# Fitting an antibody to a charged helical surface

The DUF3077 domain-containing protein of Pseudomonas poses a mixed chemical problem. Its largely helical site sets arginines and acidic side chains among leucines and aromatic rings, so a binder must cover nonpolar surface while finding partners for the charges it shields from water.

Target sequence: MSKSRRDRFAYLLPSDTPPKTAKLLAKVYMDIQLIGLQPTISMAGTQHSMTLGYVTAMHDAGLIDAETWRGLLDDIVAASEARKRADCA

Starting antibody Fv: VH: QVQLVQSGAEVKKPGASVKVSCKAFGYNVLRYPIHWVRQAPGQGLEWVGWIKMNNGKTNYAQKFQGRVTMTRDTSISTAYMELSRLRSDDTAVYYCARGRHPVSLGVAFAYWGQGTMVTVSS VL: DIQMTQSPSSVSASVGDRVTIACRASQSIEFELNWYQQRPGKAPQLLIYAANFLHSGVPSRFSGSGSGTDFTLTINSLQPEDFATYYCQQDYSDSLTFGGGTKLEIK

None of these antibodies has been made or assayed; all structures and binding effects are predictions. Numbering is sequential along each chain. Antibody residues are labelled heavy or light, and all others belong to the target. Each mutant is built on, and compared with, the working design, meaning the best so far.

## The light chain and the base of CDR-H3

Light Y49N replaces a framework tyrosine that lies against target D75 and hydrogen-bonds to it. The result is a large predicted loss. The asparagine cannot be placed reliably, but it is probably too short to do the tyrosine's job.

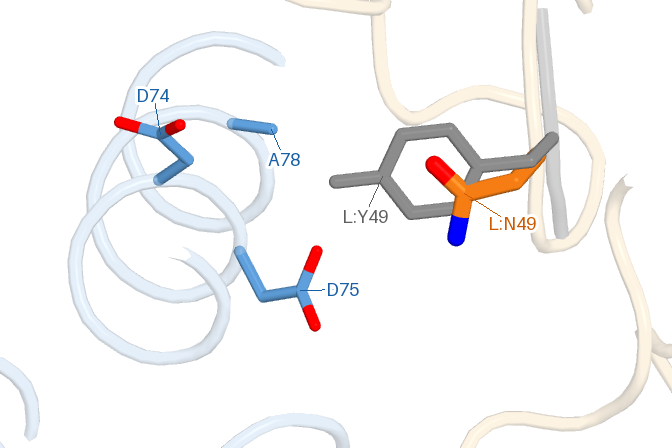
Light Y49N near target D74, D75 and A78, with the old side chain gray, the new one orange and target residues blue. Only one of the repeated predictions is pictured each time, with dashes for its possible hydrogen bonds; the text goes by what most predictions agree on, which may be fewer bonds.

Heavy G99H adds a side chain where glycine has no stable contact with the target. Predicted affinity increases, and the mutation enters the working design. The histidine makes no lasting contact either, while heavy R31 and heavy H101 each lose an interaction, so the contacts leave the gain unexplained.

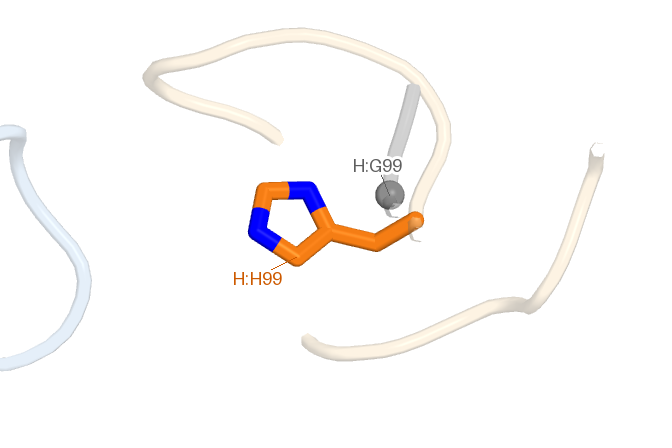
Heavy G99H, with no target residue near enough to draw.

Light E32L removes a glutamate that forms salt bridges with target R5 and R8. This mutant is predicted to bind worse. Leucine only grazes R8, and the likely cost is the missing negative charge beside the arginines.

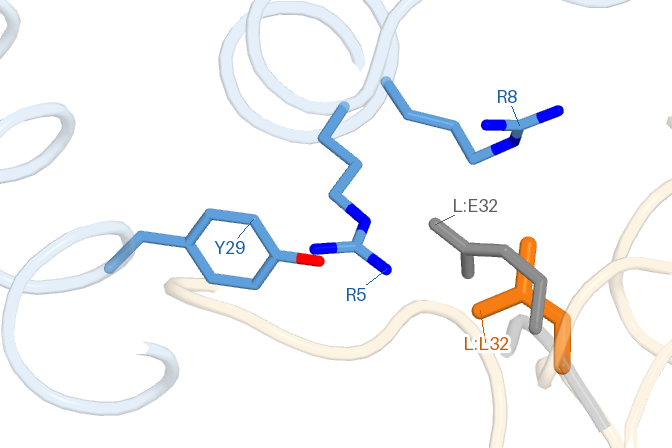
Light E32L beside target R5, R8 and Y29.

Light Y49K puts a positive charge in place of the tyrosine resting on target D75. The modelled interface deteriorates sharply. Lysine does form a salt bridge with D75, but the ring's packing is gone, and heavy H101 loses its packing against G71 and L72. Charge pairing apparently cannot replace the tyrosine's fit.

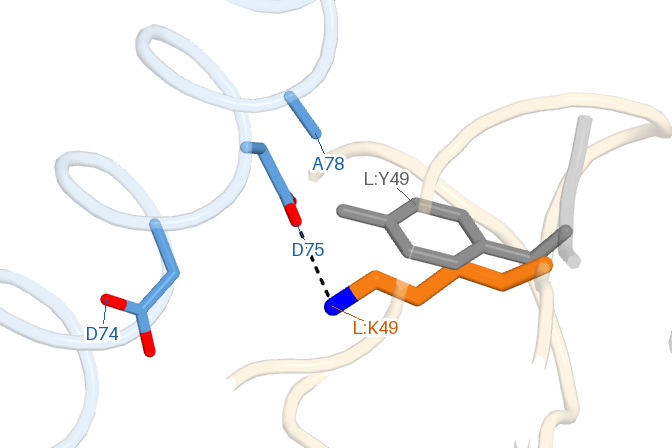
Light Y49K beside target D74, D75 and A78.

## The loops facing the target helices

Heavy L105I moves the branch point of a leucine that leans on target Y29. Predicted affinity is essentially unchanged, and the leucine stays. Isoleucine settles against R5 and F9 instead, perhaps an even trade.

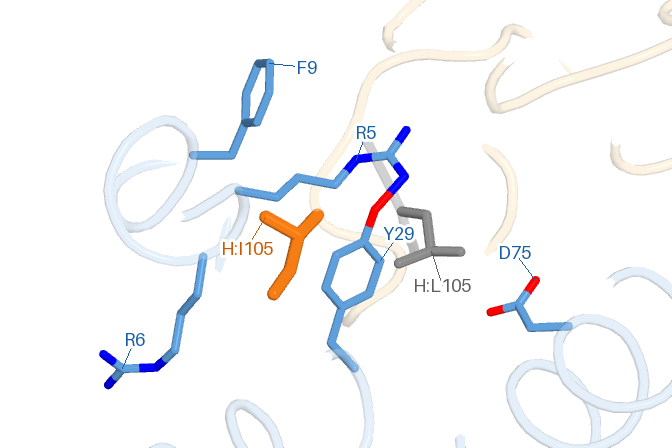
Heavy L105I among target R5, F9, Y29 and D75.

Heavy P102E replaces a proline nestled against target P14 and E67. The calculation disfavors it. Glutamate keeps the P14 contact and hydrogen-bonds to T68, but sits close to the negatively charged D65, which loses its salt bridge to heavy R31. Repulsion plausibly outweighs the new bond.

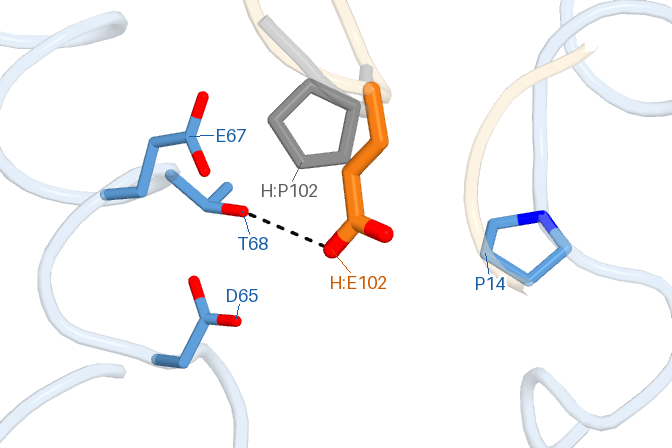
Heavy P102E near target P14, D65, E67 and T68.

The next mutant combines heavy H101R with light F53M. The histidine covers target G71 and L72 and hydrogen-bonds to D75, while the phenylalanine touches I32, A78 and A79. Together the mutations give a predicted loss. Arginine forms a salt bridge with D75 but leaves L72, and methionine exchanges I32 for D75. Reduced nonpolar packing may be responsible, though neither mutation can be singled out.

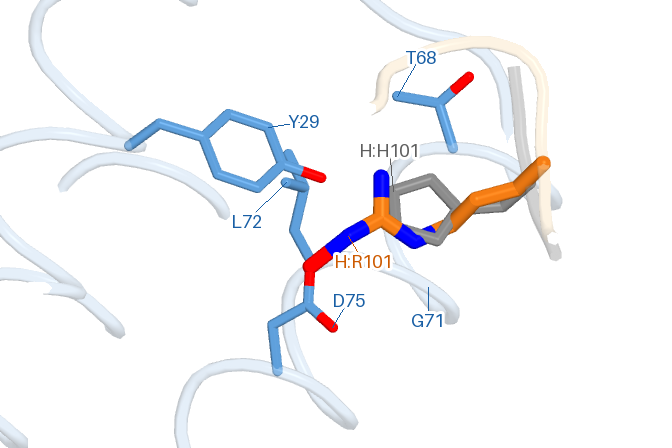
Heavy H101R near target G71, L72 and D75.

Heavy R31T exchanges the arginine paired with target D65 for a short, neutral residue. Predicted affinity decreases. Threonine finds no consistent partner, and some packing elsewhere disappears too. The broken salt bridge is the simplest explanation.

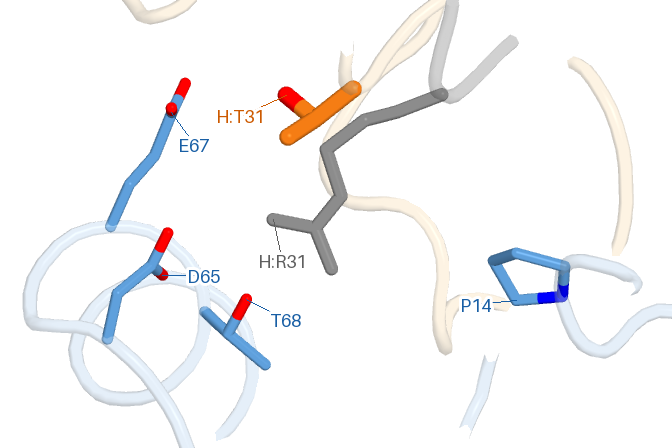
Heavy R31T near target P14, D65, E67 and T68.

## CDR-H2, CDR-L2 and the nonpolar stretch of CDR-H3

Heavy N54D comes paired with light F53M. The asparagine hydrogen-bonds to target S15, and the phenylalanine rests on I32, A78 and A79. The modelled interface improves, and both mutations join the working design. Aspartate bonds to both the side chain and the backbone of S15, while methionine retains the two alanines. Heavy N55 now also bonds to S15, heavy K52 bonds to the L13 backbone, and heavy P33 meets Y11. This richer network may explain the gain, but the pair alone cannot assign credit.

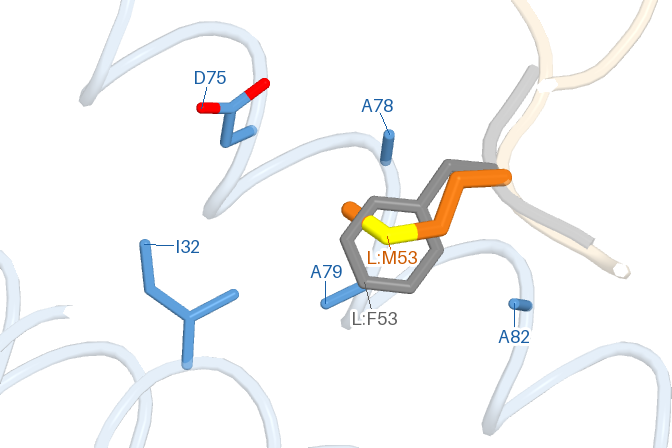
Light F53M near target I32, A78, A79 and A82.

Heavy L105I returns in this new background, where the leucine touches target Y29 and D75. The mutant is predicted to bind about as well, and is not kept. Isoleucine only brushes R5, Y29 and D75, suggesting that the leucine's exact packing is not essential.

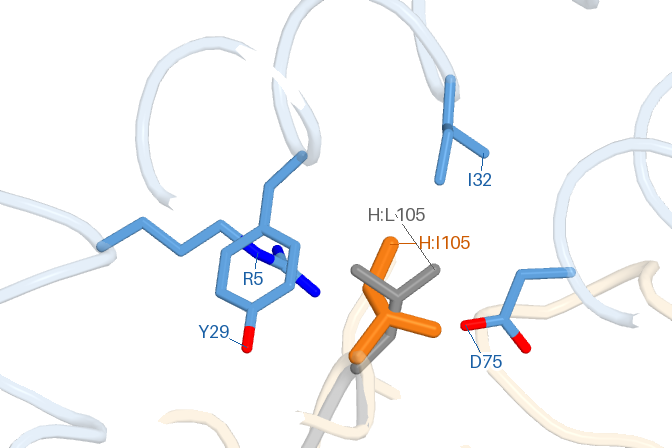
Heavy L105I among target R5, Y29, I32 and D75.

Heavy V107A trims a valine that sits against target F9 and L12. The calculation favors it, and it is carried forward. Alanine makes only glancing contact with Y11 and L12. Elsewhere, light E32 gains a hydrogen bond to Y29, while heavy V103 loses contacts with Y29 and L72. A smaller residue may relieve crowding, but the contacts offer no clear answer.

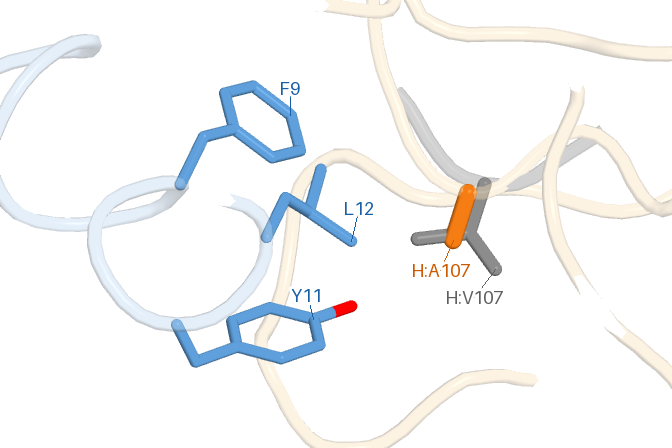
Heavy V107A beside target F9, Y11 and L12.

Heavy K52E reverses the charge of a lysine that lies along target Y11 and hydrogen-bonds to the backbones of Y11 and L13. Predicted affinity decreases. Glutamate still touches Y11, but those bonds vanish, as does the one from heavy N55 to S15. The likely reason is that a carboxylate cannot donate hydrogen bonds to backbone carbonyls.

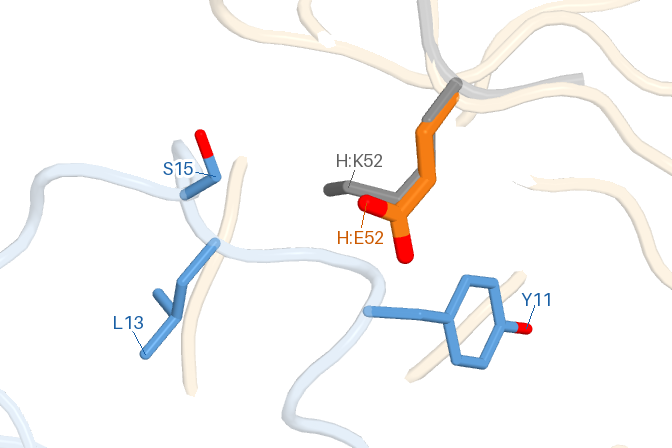
Heavy K52E beside target Y11, L13 and S15.

Heavy D54N restores the original asparagine where aspartate holds the side chain and backbone of target S15. The reversion brings a predicted loss. Asparagine keeps only the side-chain bond, and the links from heavy K52 to L13 and heavy N55 to S15 disappear. This isolates a benefit of aspartate, which probably organizes its neighbors. The separate effect of light F53M remains unknown.

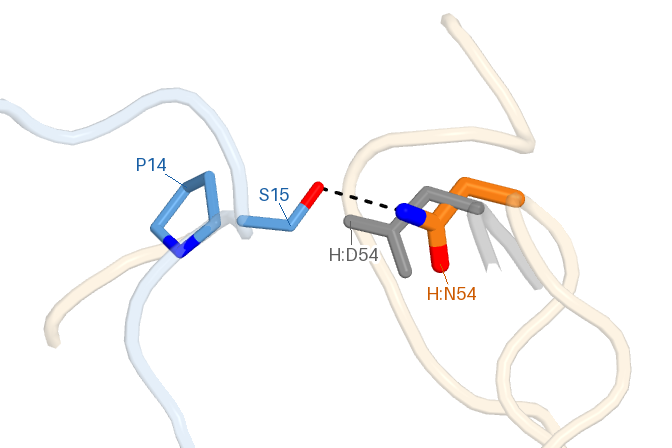
Heavy D54N beside target P14 and S15.

## The CDR-H3 tip and the surrounding loops

Heavy P102Y and heavy L105F put aromatic rings in place of the proline touching target E67 and the leucine touching Y29 and D75. The double mutant is predicted to bind worse. Tyrosine lies against L13 and P14, while heavy V103 loses L13. Phenylalanine adds I32 but lacks the leucine's backbone hydrogen bond to R5. One or both rings may push the loop out of position.

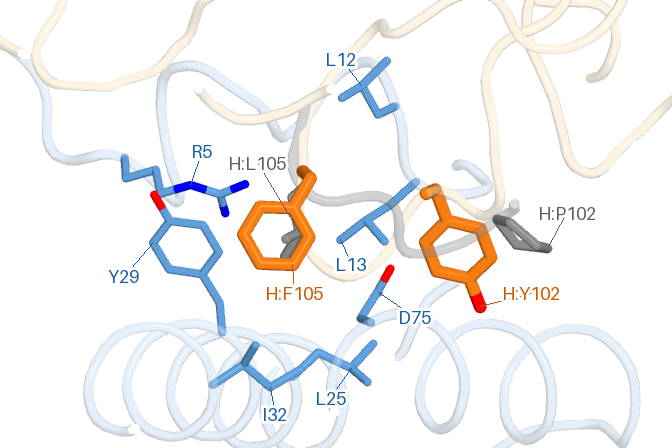
Heavy P102Y and heavy L105F among target R5, L13, Y29, I32 and D75.

Light D94Y replaces an aspartate that has no persistent target contact in the working design. Predicted affinity hardly moves, so the aspartate remains. Tyrosine reaches K3 and R8 and hydrogen-bonds to the D7 backbone. These contacts may be too exposed to add much.

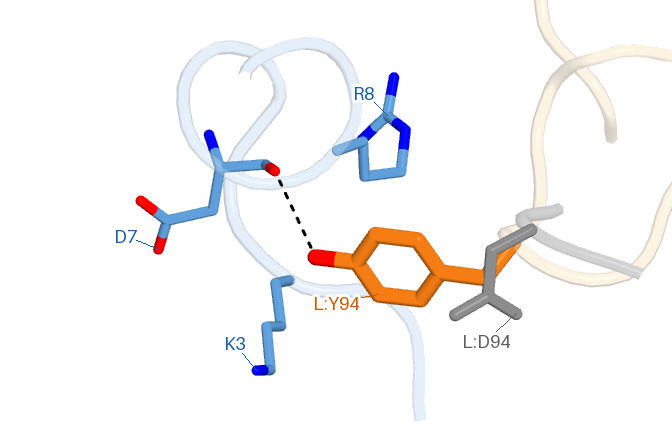
Light D94Y near target K3, D7 and R8.

Heavy R31I and heavy P33F alter CDR-H1 together. The arginine touches target P14, pairs with D65 and hydrogen-bonds to T68, while the proline sits against Y11 and L12. The modelled interface deteriorates. Isoleucine retains only P14, phenylalanine retains only L12, and heavy K52 loses its hold on Y11. The missing salt bridge fits the heavy R31T result, although either mutation could contribute.

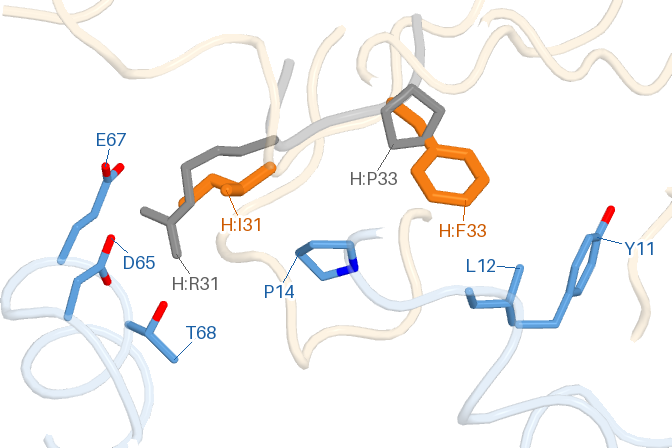
Heavy R31I and heavy P33F near target Y11, L12, P14, D65 and T68.

## The whole interface

The best design carries heavy N54D, heavy G99H, heavy V107A and light F53M. It shows a large predicted gain over the start, and its interface is modelled with confidence.

Final sequence: VH: QVQLVQSGAEVKKPGASVKVSCKAFGYNVLRYPIHWVRQAPGQGLEWVGWIKMDNGKTNYAQKFQGRVTMTRDTSISTAYMELSRLRSDDTAVYYCARHRHPVSLGAAFAYWGQGTMVTVSS VL: DIQMTQSPSSVSASVGDRVTIACRASQSIEFELNWYQQRPGKAPQLLIYAANMLHSGVPSRFSGSGSGTDFTLTINSLQPEDFATYYCQQDYSDSLTFGGGTKLEIK

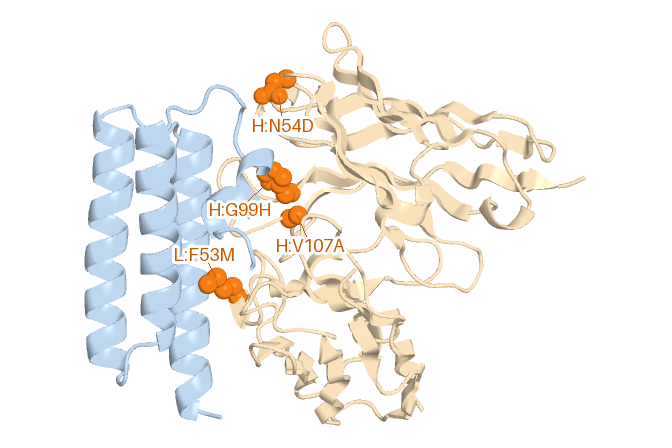
The final complex, with the target pale blue, the antibody pale orange and the mutated side chains as orange spheres.

The predictions favor a well-fitted partner for the target's key charges. Target D75 is held by light Y49, heavy R100 and heavy H101, and replacing that tyrosine gives the largest predicted losses. Target D65 is best served by the long, positive heavy R31, and the region around R5 and R8 by the acidic light E32. Along target Y11 to S15, the calculation prefers a hydrogen-bond donor at heavy K52 and a carboxylate at heavy D54.

In CDR-H3, heavy V103 and heavy L105 supply nonpolar packing, with isoleucine tolerated at the latter. The predictions also favor a small side chain at heavy A107, the compact heavy P102, and heavy H99, which rests on L12 in the final model. They argue against removing the charged partners, placing an acid near D65, or enlarging heavy P102 and heavy L105 into aromatics together.